# Shaping a minibinder against peptide deformylase

The target, a bacterial peptide deformylase: MFDLITYPNDILKQKTKDVKKVDKDIRKIVNEMKKIMKRNNGVGLAANQIGLDISIFIAESGNKILTFINPKILKFEGEKVLLEEGCLSLPNIWGKIKRYPKVEVEYLDLFGKKKKIKAQGFLAQIIQHEIDHLNGILFAEKAEKLYKIEEIDKQEALNK

The starting design, a helical minibinder of 92 residues: MSKLFLIFQFFNMALESNDEEIIIKGMQQMLGVDEEEIKREIERLRSKGLDNEEIAFEFAKRELEKFPTSKEFEAFEKRFEEGLEEVKKRKQ

Computed backbone of the complex, before any changes:
């Protein structure tokens, strides 16, 4: 059984390995990832966040969950915008990070079929966040400003 | 990536723009529902006297109510309601 891994853990800092063959074992792993993401109220999850050193992430897009195997951003479009993010593996931290508003990404689906999409809005943000995970990069390393839940509580008390 | 902060991002964008189109696009991205369905719900809420900010608040609140209670959720919910109160003060 897989479960969410939280910082500190070395696997979160490791670049993942490409999936060589998309088979039923990969599809079983993705089903477990979906359960873990839903249980933790996530909109994206990378396989190394559950202890698997493989290049897979999942992301919500509307009412569906898309699966990205061996993803590669082909193109970044637009000027970076400052957005808010939190990470399931960093449960007490959130922050502000610059992301591109549009990305073109190439990947394999659950049947090993090559796909290419242009993503924008929340999906573009999620894709960049999750691909960073697959490269061993936590959003906190790139954020311009970080907050701890503890600091938020103290800040609010002072302002009242 | 946590859903909680995406909801907050949606609400902040809607409040700062005061733009129905931002609300429609944000809800499409979060829920995947048809644009016409979102427009119908916006019209329903407007018929009850809600403005753009109150409509955005209602949508964000519905998404937040799906979360189990936690320390992060409570801190976020407070920021969210304070943001709405600030916007309402600016309109008076």
């Amino acid at each position: 059984m897989f479960d969410l891994i939280t910082y500190p853990n070395d696997i979160l800092k490791q670049k993942t390995k490409d999936v060589k063959k998309v088979d039923k074992d990969i599809r079983k792993i993705v089903n477990e990832m979906k359960k873990i993401m839903k249980r933790n109220n996530g909109v994206g999850l990378a396989a190394n966040q559950i202890g698997l050193d493989i290049s897979i992430f999942i992301a919500e897009s509307g009412n569906k969950i898309l699966t990205f195997i061996n993803p590669k951003i082909l193109k970044f479009e637009g000027e970076k915008v400052l957005l808010e993010e939190g990470c399931l593996s960093l449960p007490n931290i959130w922050g502000k990070i610059k992301r591109y508003p549009k990305v073109e990404v190439e990947y394999l689906d659950l049947f090993g079929k090559k796909k290419k999409i242009k993503a924008q809005g929340f999906l573009a943000q999620i894709i960049q966040h999750e691909i960073d995970h697959l490269n061993g990069i936590l959003f906190a390393e790139k954020a311009e400003k970080l907050y701890k839940i503890e600091e938020i509580d103290k800040q609010e008390a002072l302002n009242k | 990536m946590s859903k909680l902060f995406l909801i907050f991002q949606f609400f902040n964008m809607a409040l700062e723009s005061n733009d129905e189109e931002i609300i429609i696009k944000g809800m499409q991205q979060m829920l995947g529902v048809d644009e016409e369905e979102i427009k119908r719900e916006i019209e329903r809420l407007r018929s009850k006297g809600l403005d753009n900010e109150e409509i955005a608040f209602e949508f964000a609140k519905r998404e937040l109510e799906k979360f189990p209670t936690s320390k992060e959720f409570e801190a976020f919910e407070k920021r969210f309601e304070e943001g709405l109160e600030e916007v309402k003060k600016r309109k008076q």

The binder's N-terminus anchors the starting complex. Its M1 lies among target V43, E85, Q125, I126 and H129, and its first three residues form backbone hydrogen bonds with target N41, V43, G44 and G86. Helix 1 runs past the target strand L83 to E85 and, with helix 2, covers target F122. Helices 4 and 5 add outlying contacts.

All structures and outcomes here are computed predictions, untested by experiment. Each step makes substitutions in the reference, meaning the best binder so far, and is judged against it.

## 1. F8M/P68L

Does the F8M/P68L variant gain or lose affinity? It is predicted to gain affinity, and becomes the reference.

In helix 1, F8 rests against target E84, whereas the flexible M8 reaches target I152, a more natural hydrophobic partner. Binder F5 adds packing with target I149 and I152, and binder N12 hydrogen-bonds to target E84, although binder R79 loses its salt bridge there. P68L, in a loop, gives up a marginal contact with target N41. Neither substitution can take the credit alone.

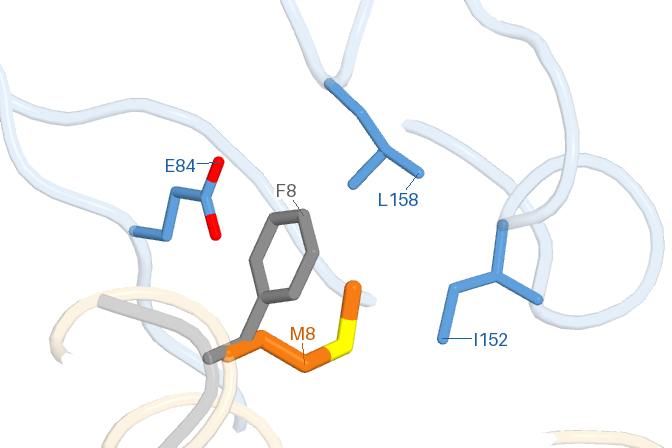
F8M near target E84, I152 and L158, with the old side chain gray, the new one orange and target residues blue. In every panel, a dashed line is a polar contact in that particular model; the text goes by what most predictions agree on, which may be fewer bonds.

## 2. F10E/V87A

What is the expected outcome of F10E/V87A? Binding is probably greatly diminished, so the reference stays.

The variant cannot be placed reliably on the target, leaving no new contacts to read. In the reference, F10 of helix 1 grazes target F122, while V87 of helix 5 has no lasting contact. A carboxylate beside an aromatic patch is a plausible cause, though V87A may contribute.

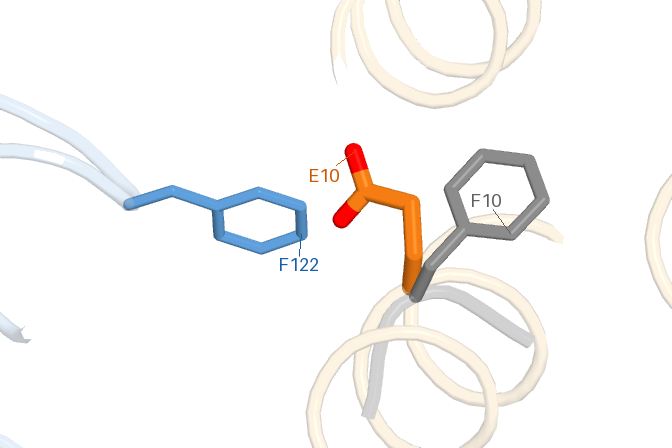
F10E beside target F122.

## 3. Q9N

Following Q9N, how does the binder compare with the reference? It is predicted to bind better, and Q9N is carried forward.

Binder N9 keeps the hydrogen bonds that glutamine makes to target Q125 and the E84 backbone, and now packs against target E84 as well as L83. Binder M13 also meets target F122, and binder R79 regains its salt bridge to target E84. An amide shorter by one methylene seems to seat helix 1 more snugly against the strand.

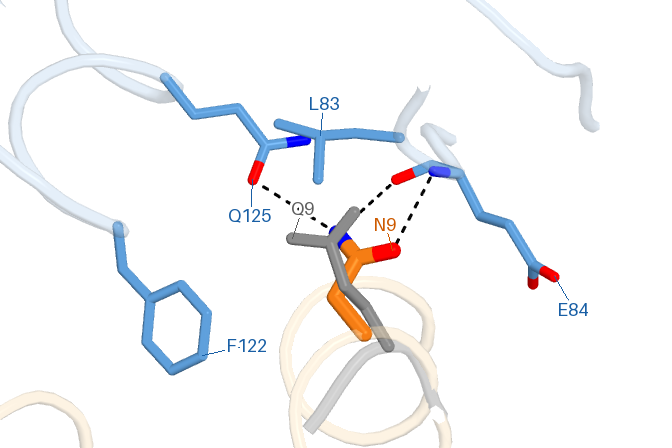
Q9N among target L83, E84, F122 and Q125.

## 4. N9F/F10M

Which way does binding move with N9F/F10M? The prediction moves steeply downward, and the pair is dropped.

No dependable bound arrangement emerges. A phenyl ring cannot replace binder N9's hydrogen bonds to target E84 and Q125, and may crowd the strand. F10M also removes an aromatic partner of target F122, so either change could be responsible.

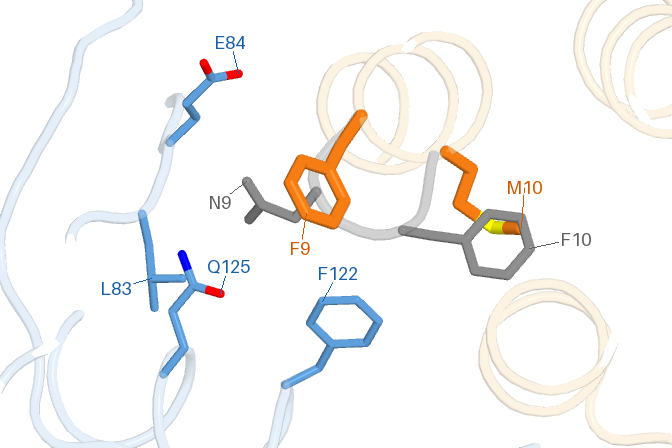
N9F/F10M with target L83, E84, F122 and Q125.

## 5. N9S/F67H

Is affinity gained or lost with N9S/F67H? A large loss is predicted, and the reference stands.

Binder S9 still bonds to the target E84 backbone, but loses the bond to target Q125 and the packing along the strand, presumably because serine is too short. In helix 4, F67H trades packing against target N41 for a hydrogen bond. The two effects cannot be separated here.

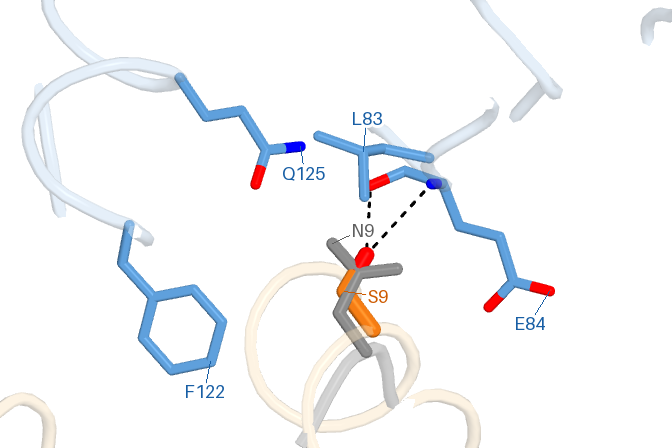
N9S facing target L83, E84, F122 and Q125.

## 6. S2H/A75S

What should we expect from S2H/A75S? Binding is probably unchanged, and neither substitution is kept.

Binder H2 shifts its packing from target G86 to L88 but preserves the backbone hydrogen bond to G86. That bond uses no side-chain atoms, which may explain the tolerance. Position 75 of helix 5 only skims the target, before and after.

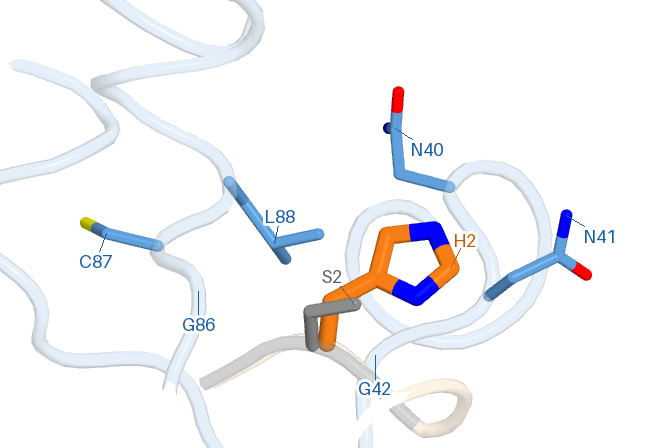
S2H near target N41, G86, C87 and L88.

## 7. M8K/M30T

How does M8K/M30T compare with the reference? It is modelled to bind far worse and is set aside.

Binder K8 gains a salt bridge to target E84 and a hydrogen bond to the target I152 backbone. In helix 2, however, the small, polar T30 hardly reaches target F122, which methionine covers, and binder Q29 loses its backbone bond to target G62. Binder R79 also loses its salt bridge to target E84. These losses appear to outweigh the new polar contacts.

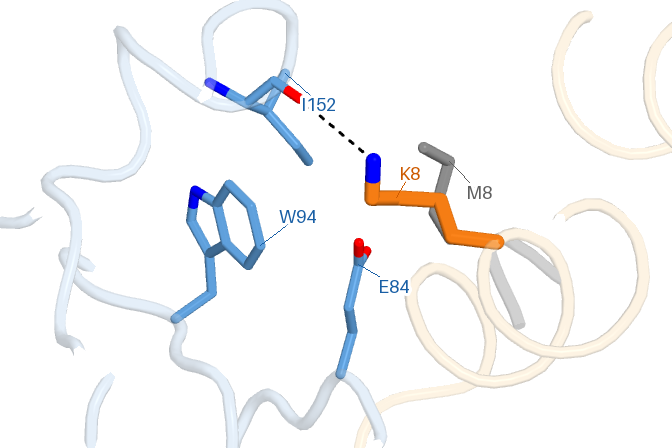
M8K with target E84, W94 and I152.

## 8. F5N/A75V/F76Q

In which direction does F5N/A75V/F76Q take binding? Predicted binding goes up, making this the new reference.

Binder F5 spreads across target E84 to G86, W94, I149 and I152. The smaller N5 keeps only the E84 to G86 stretch, but hydrogen-bonds to target E84 and the G86 backbone. In helix 5, V75 and Q76 let go of target I152. Specific polar pairing may suit this edge better than broad packing, although F5N is not tested alone.

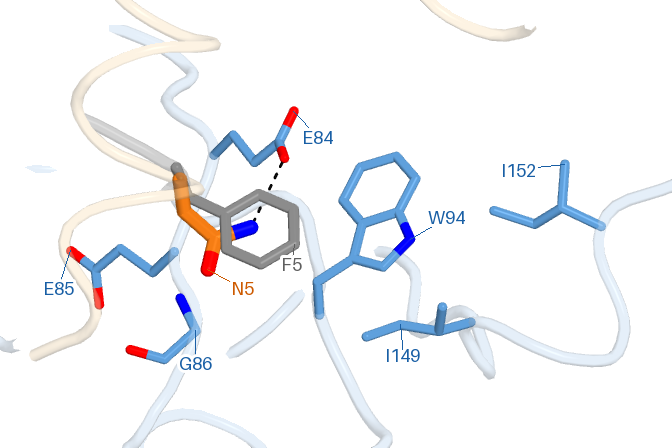
F5N with target E84, E85, G86, W94, I149 and I152.

## 9. Q29E/L31T

Does Q29E/L31T raise or lower affinity? It raises predicted affinity, and both substitutions join the reference.

These helix 2 positions keep their contacts. Binder E29 bonds to the backbones of target G62 and F122 and leans on F122, while binder T31 brushes target G62 and N63. Elsewhere, binder L4, N5 and M8 settle against target W94, as binder N5 and R79 lose their polar links to target E84. A small repositioning may be the benefit, since the local contacts do not explain it.

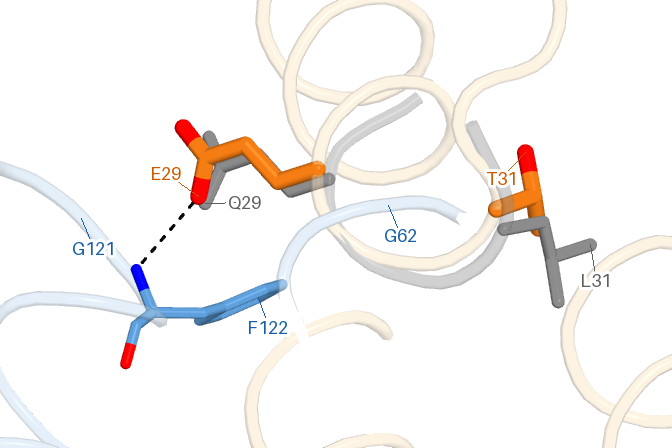
Q29E/L31T near target G62, G121 and F122.

## 10. Q28N/T31Q/F67S

What is the likely result of Q28N/T31Q/F67S? Diminished binding is expected, so the reference holds.

Binder positions 28 and 31 stay on the fringe of the target's G62 loop. F67S replaces ring packing against target N41 with a backbone hydrogen bond, and binder N5 stops packing against target G86. Losing the ring is a reasonable suspect among the three changes.

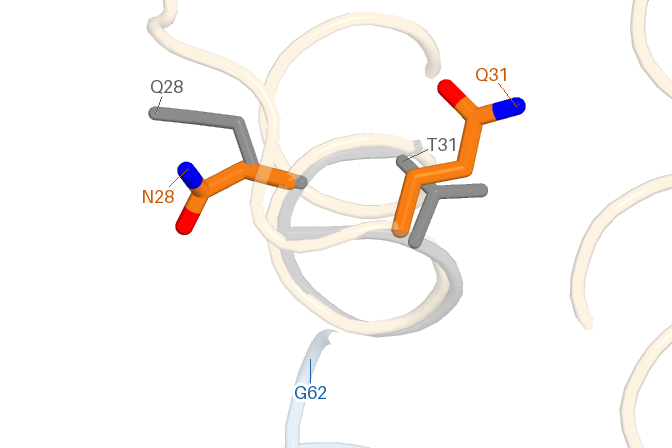
T31Q and Q28N beside target G62.

## 11. S2K/F67L

After S2K/F67L, how does the binder fare against the reference? It is predicted to bind worse, and is not kept.

Binder K2 retains the backbone bond to target G86, extends along target C87 and L88, and bonds to the target P91 backbone. Binder L67 still lies against target N41. Meanwhile, helix 1 loses some packing with target W94 and G86, and the polar links to target E84 return. These mixed changes do not single out a cause.

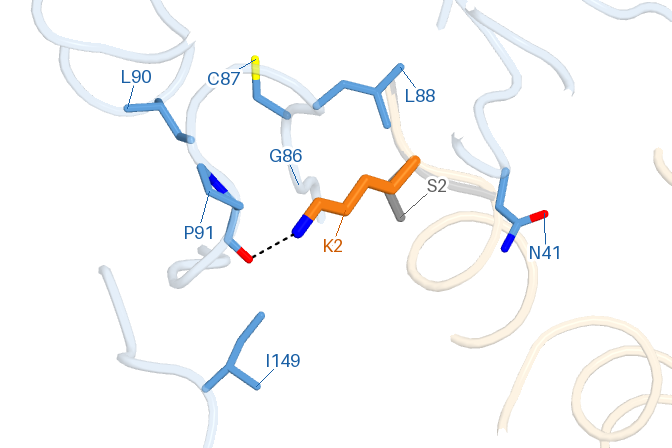
S2K with target G86, C87, L88 and P91.

## 12. S2K

Where does binding move with S2K alone? The prediction stays flat, and the reference is retained.

Binder K2 makes the same contacts as in step 11, with the same shifts around target W94, G86 and E84. The earlier loss therefore points to F67L. Leucine reaches target N41, but may lack the size or flat face needed there or within the binder.

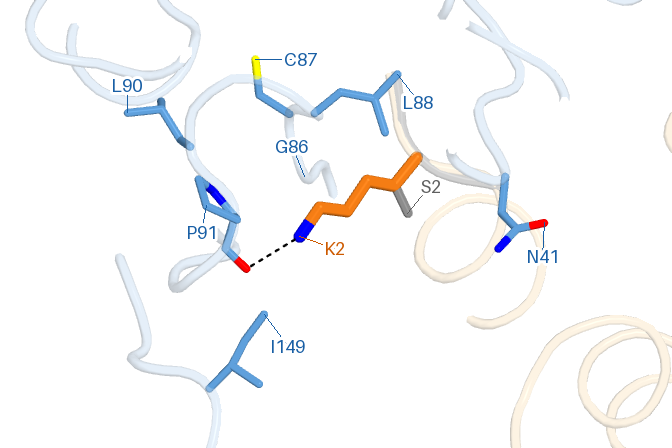
S2K alongside target G86, C87, L88 and P91.

## 13. K78R/E82R

Does K78R/E82R gain or lose affinity? Neither; predicted affinity is conserved, and the pair is left out.

Both helix 5 positions lack stable target contacts in the reference. Binder R78 now grazes target E156 and K160, and binder R82 forms a salt bridge with target E156. Such a peripheral ion pair probably adds little because water competes for both charges.

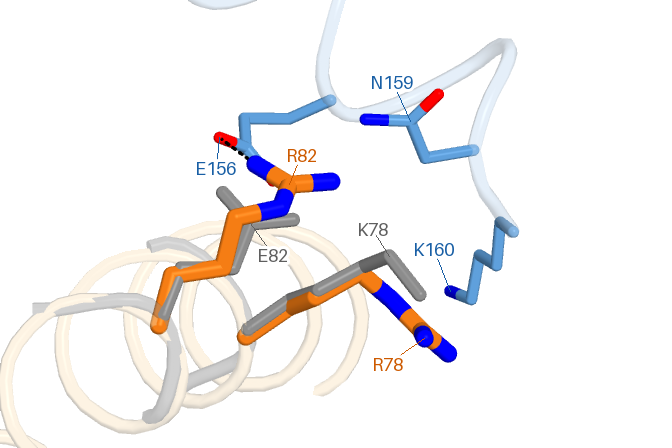
K78R/E82R near target E156, N159 and K160.

## 14. F73N

What outcome is expected for F73N? Much weaker binding is predicted, so the binder keeps F73.

Neither side chain at this helix 5 position holds a target contact, so direct interactions do not explain the drop. Elsewhere, binder R79 picks up target I149 and E150, and binder N5 loses packing with target G86. The phenylalanine may support the binder's own fold and thereby position the interface.

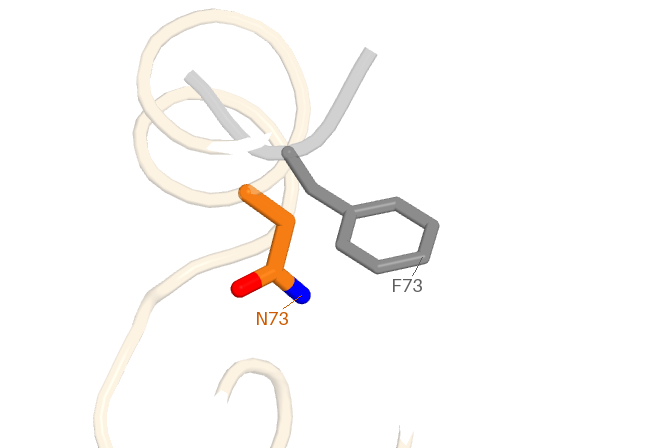
F73N, with no target residue close enough to draw.

## 15. S2F/N9K

How does S2F/N9K measure up to the reference? Its computed binding is far worse, and it is discarded.

Binder F2 lies along target G86 to L88 but lacks the backbone bond to G86 that serine, histidine and lysine all keep. Binder K9 still bonds to target Q125, yet loses the target E84 backbone. Binder M1 also slips off target V43. Both substitutions plausibly loosen the grip on the target's main chain.

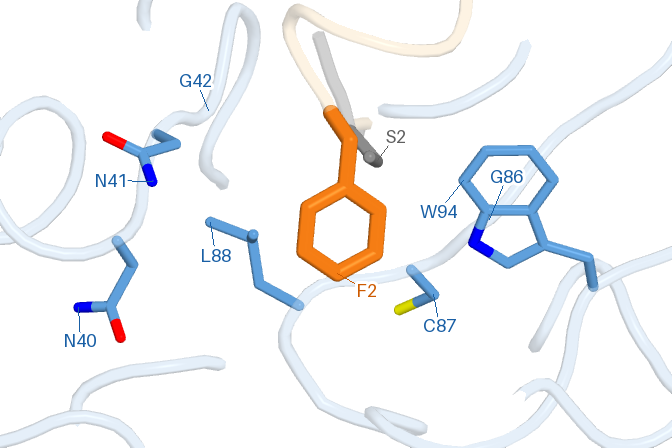
S2F with target N41, G86, C87, L88 and W94.

## 16. E82R/E86R

Which way does E82R/E86R shift binding? Predicted binding stays level, and the reference is unchanged.

Binder R82 again pairs with target E156, while position 86 of helix 5 remains off the interface. As in step 13, the extra salt bridge brings no evident benefit.

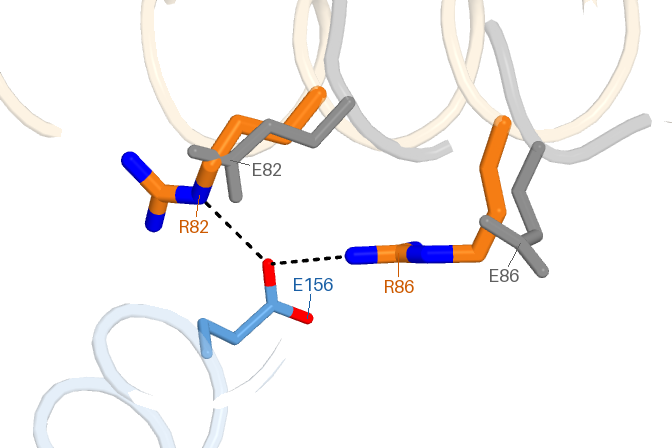
E82R/E86R near target E156.

## 17. N5A/N9E/R79H

Does affinity rise or fall with N5A/N9E/R79H? It is predicted to fall, and the reference remains.

Binder A5 touches only target E85, without the hydrogen bond to target G86. Binder E9 holds the target E84 backbone but loses target Q125, and brings a negative charge near an acidic strand. Binder H79 leaves target W94, and the salt bridge from binder K3 to target E60 disappears. Any of these losses could matter.

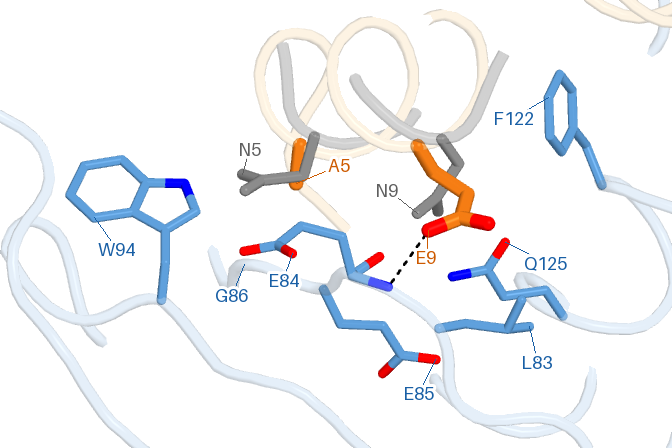
N5A and N9E with target L83 to G86, W94, F122 and Q125.

## 18. F10L/F67R

What is the expected effect of F10L/F67R? Binding is probably much diminished, and the pair is rejected.

Binder L10 still meets target F122, while binder R67 swaps packing against target N41 for a backbone hydrogen bond. Binder S2 and N5 both lose packing with target G86. The aromatic rings may help hold the N-terminal region in place, though their separate roles are unresolved.

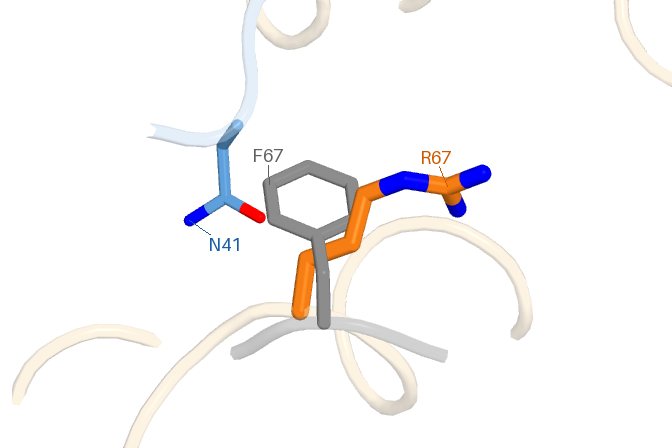
F67R beside target N41.

## The best design and its lessons

The overall best is the design from step 9, predicted to bind far better than the start, with a confidently modelled interface. It carries F5N/F8M/Q9N/Q29E/L31T/P68L/A75V/F76Q.

Its sequence: MSKLNLIMNFFNMALESNDEEIIIKGMQEMTGVDEEEIKREIERLRSKGLDNEEIAFEFAKRELEKFLTSKEFEVQEKRFEEGLEEVKKRKQ

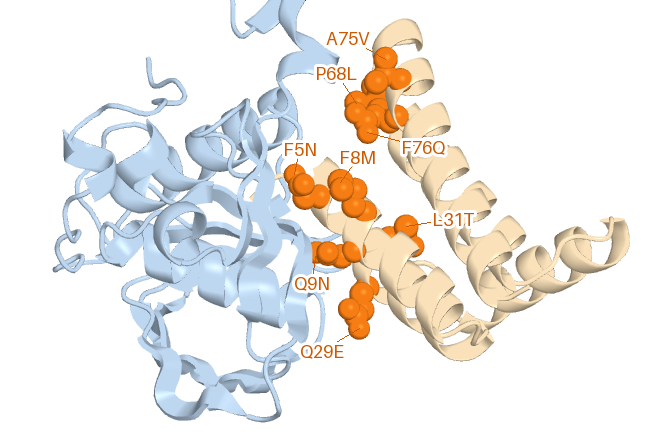
The final complex, with the target pale blue, the binder pale orange and side chains that differ from the start as orange spheres.

The predictions favor an N-terminus that pairs with the target backbone at N41, V43, G44 and G86. Binder M1 sits in the pocket, K3 pairs with target E60, and binder L6 lies against target V43 and F122, though none of the three is varied. Binder position 2 accepts serine, histidine or lysine, all of which preserve the bond to target G86.

Along target L83 to G86, the predictions favor short, neutral amides. The clearest case is binder N9, which links the target E84 backbone to Q125. Binder N5 and the neighboring M8, both against target W94, arrive in favorable combinations, as do E29 and T31 on helix 2. Around target F122, the favored binder presents hydrophobic F10, M13 and M30. It also keeps phenylalanine at 67, against target N41, and at 73, despite the lack of a target contact there.

The predictions argue against charged or small polar residues at binder positions 10 and 30, against giving up the amide at 9, and against replacing F67 or F73, although much of this evidence comes from combined substitutions. Added salt bridges at the rim offer no predicted gain.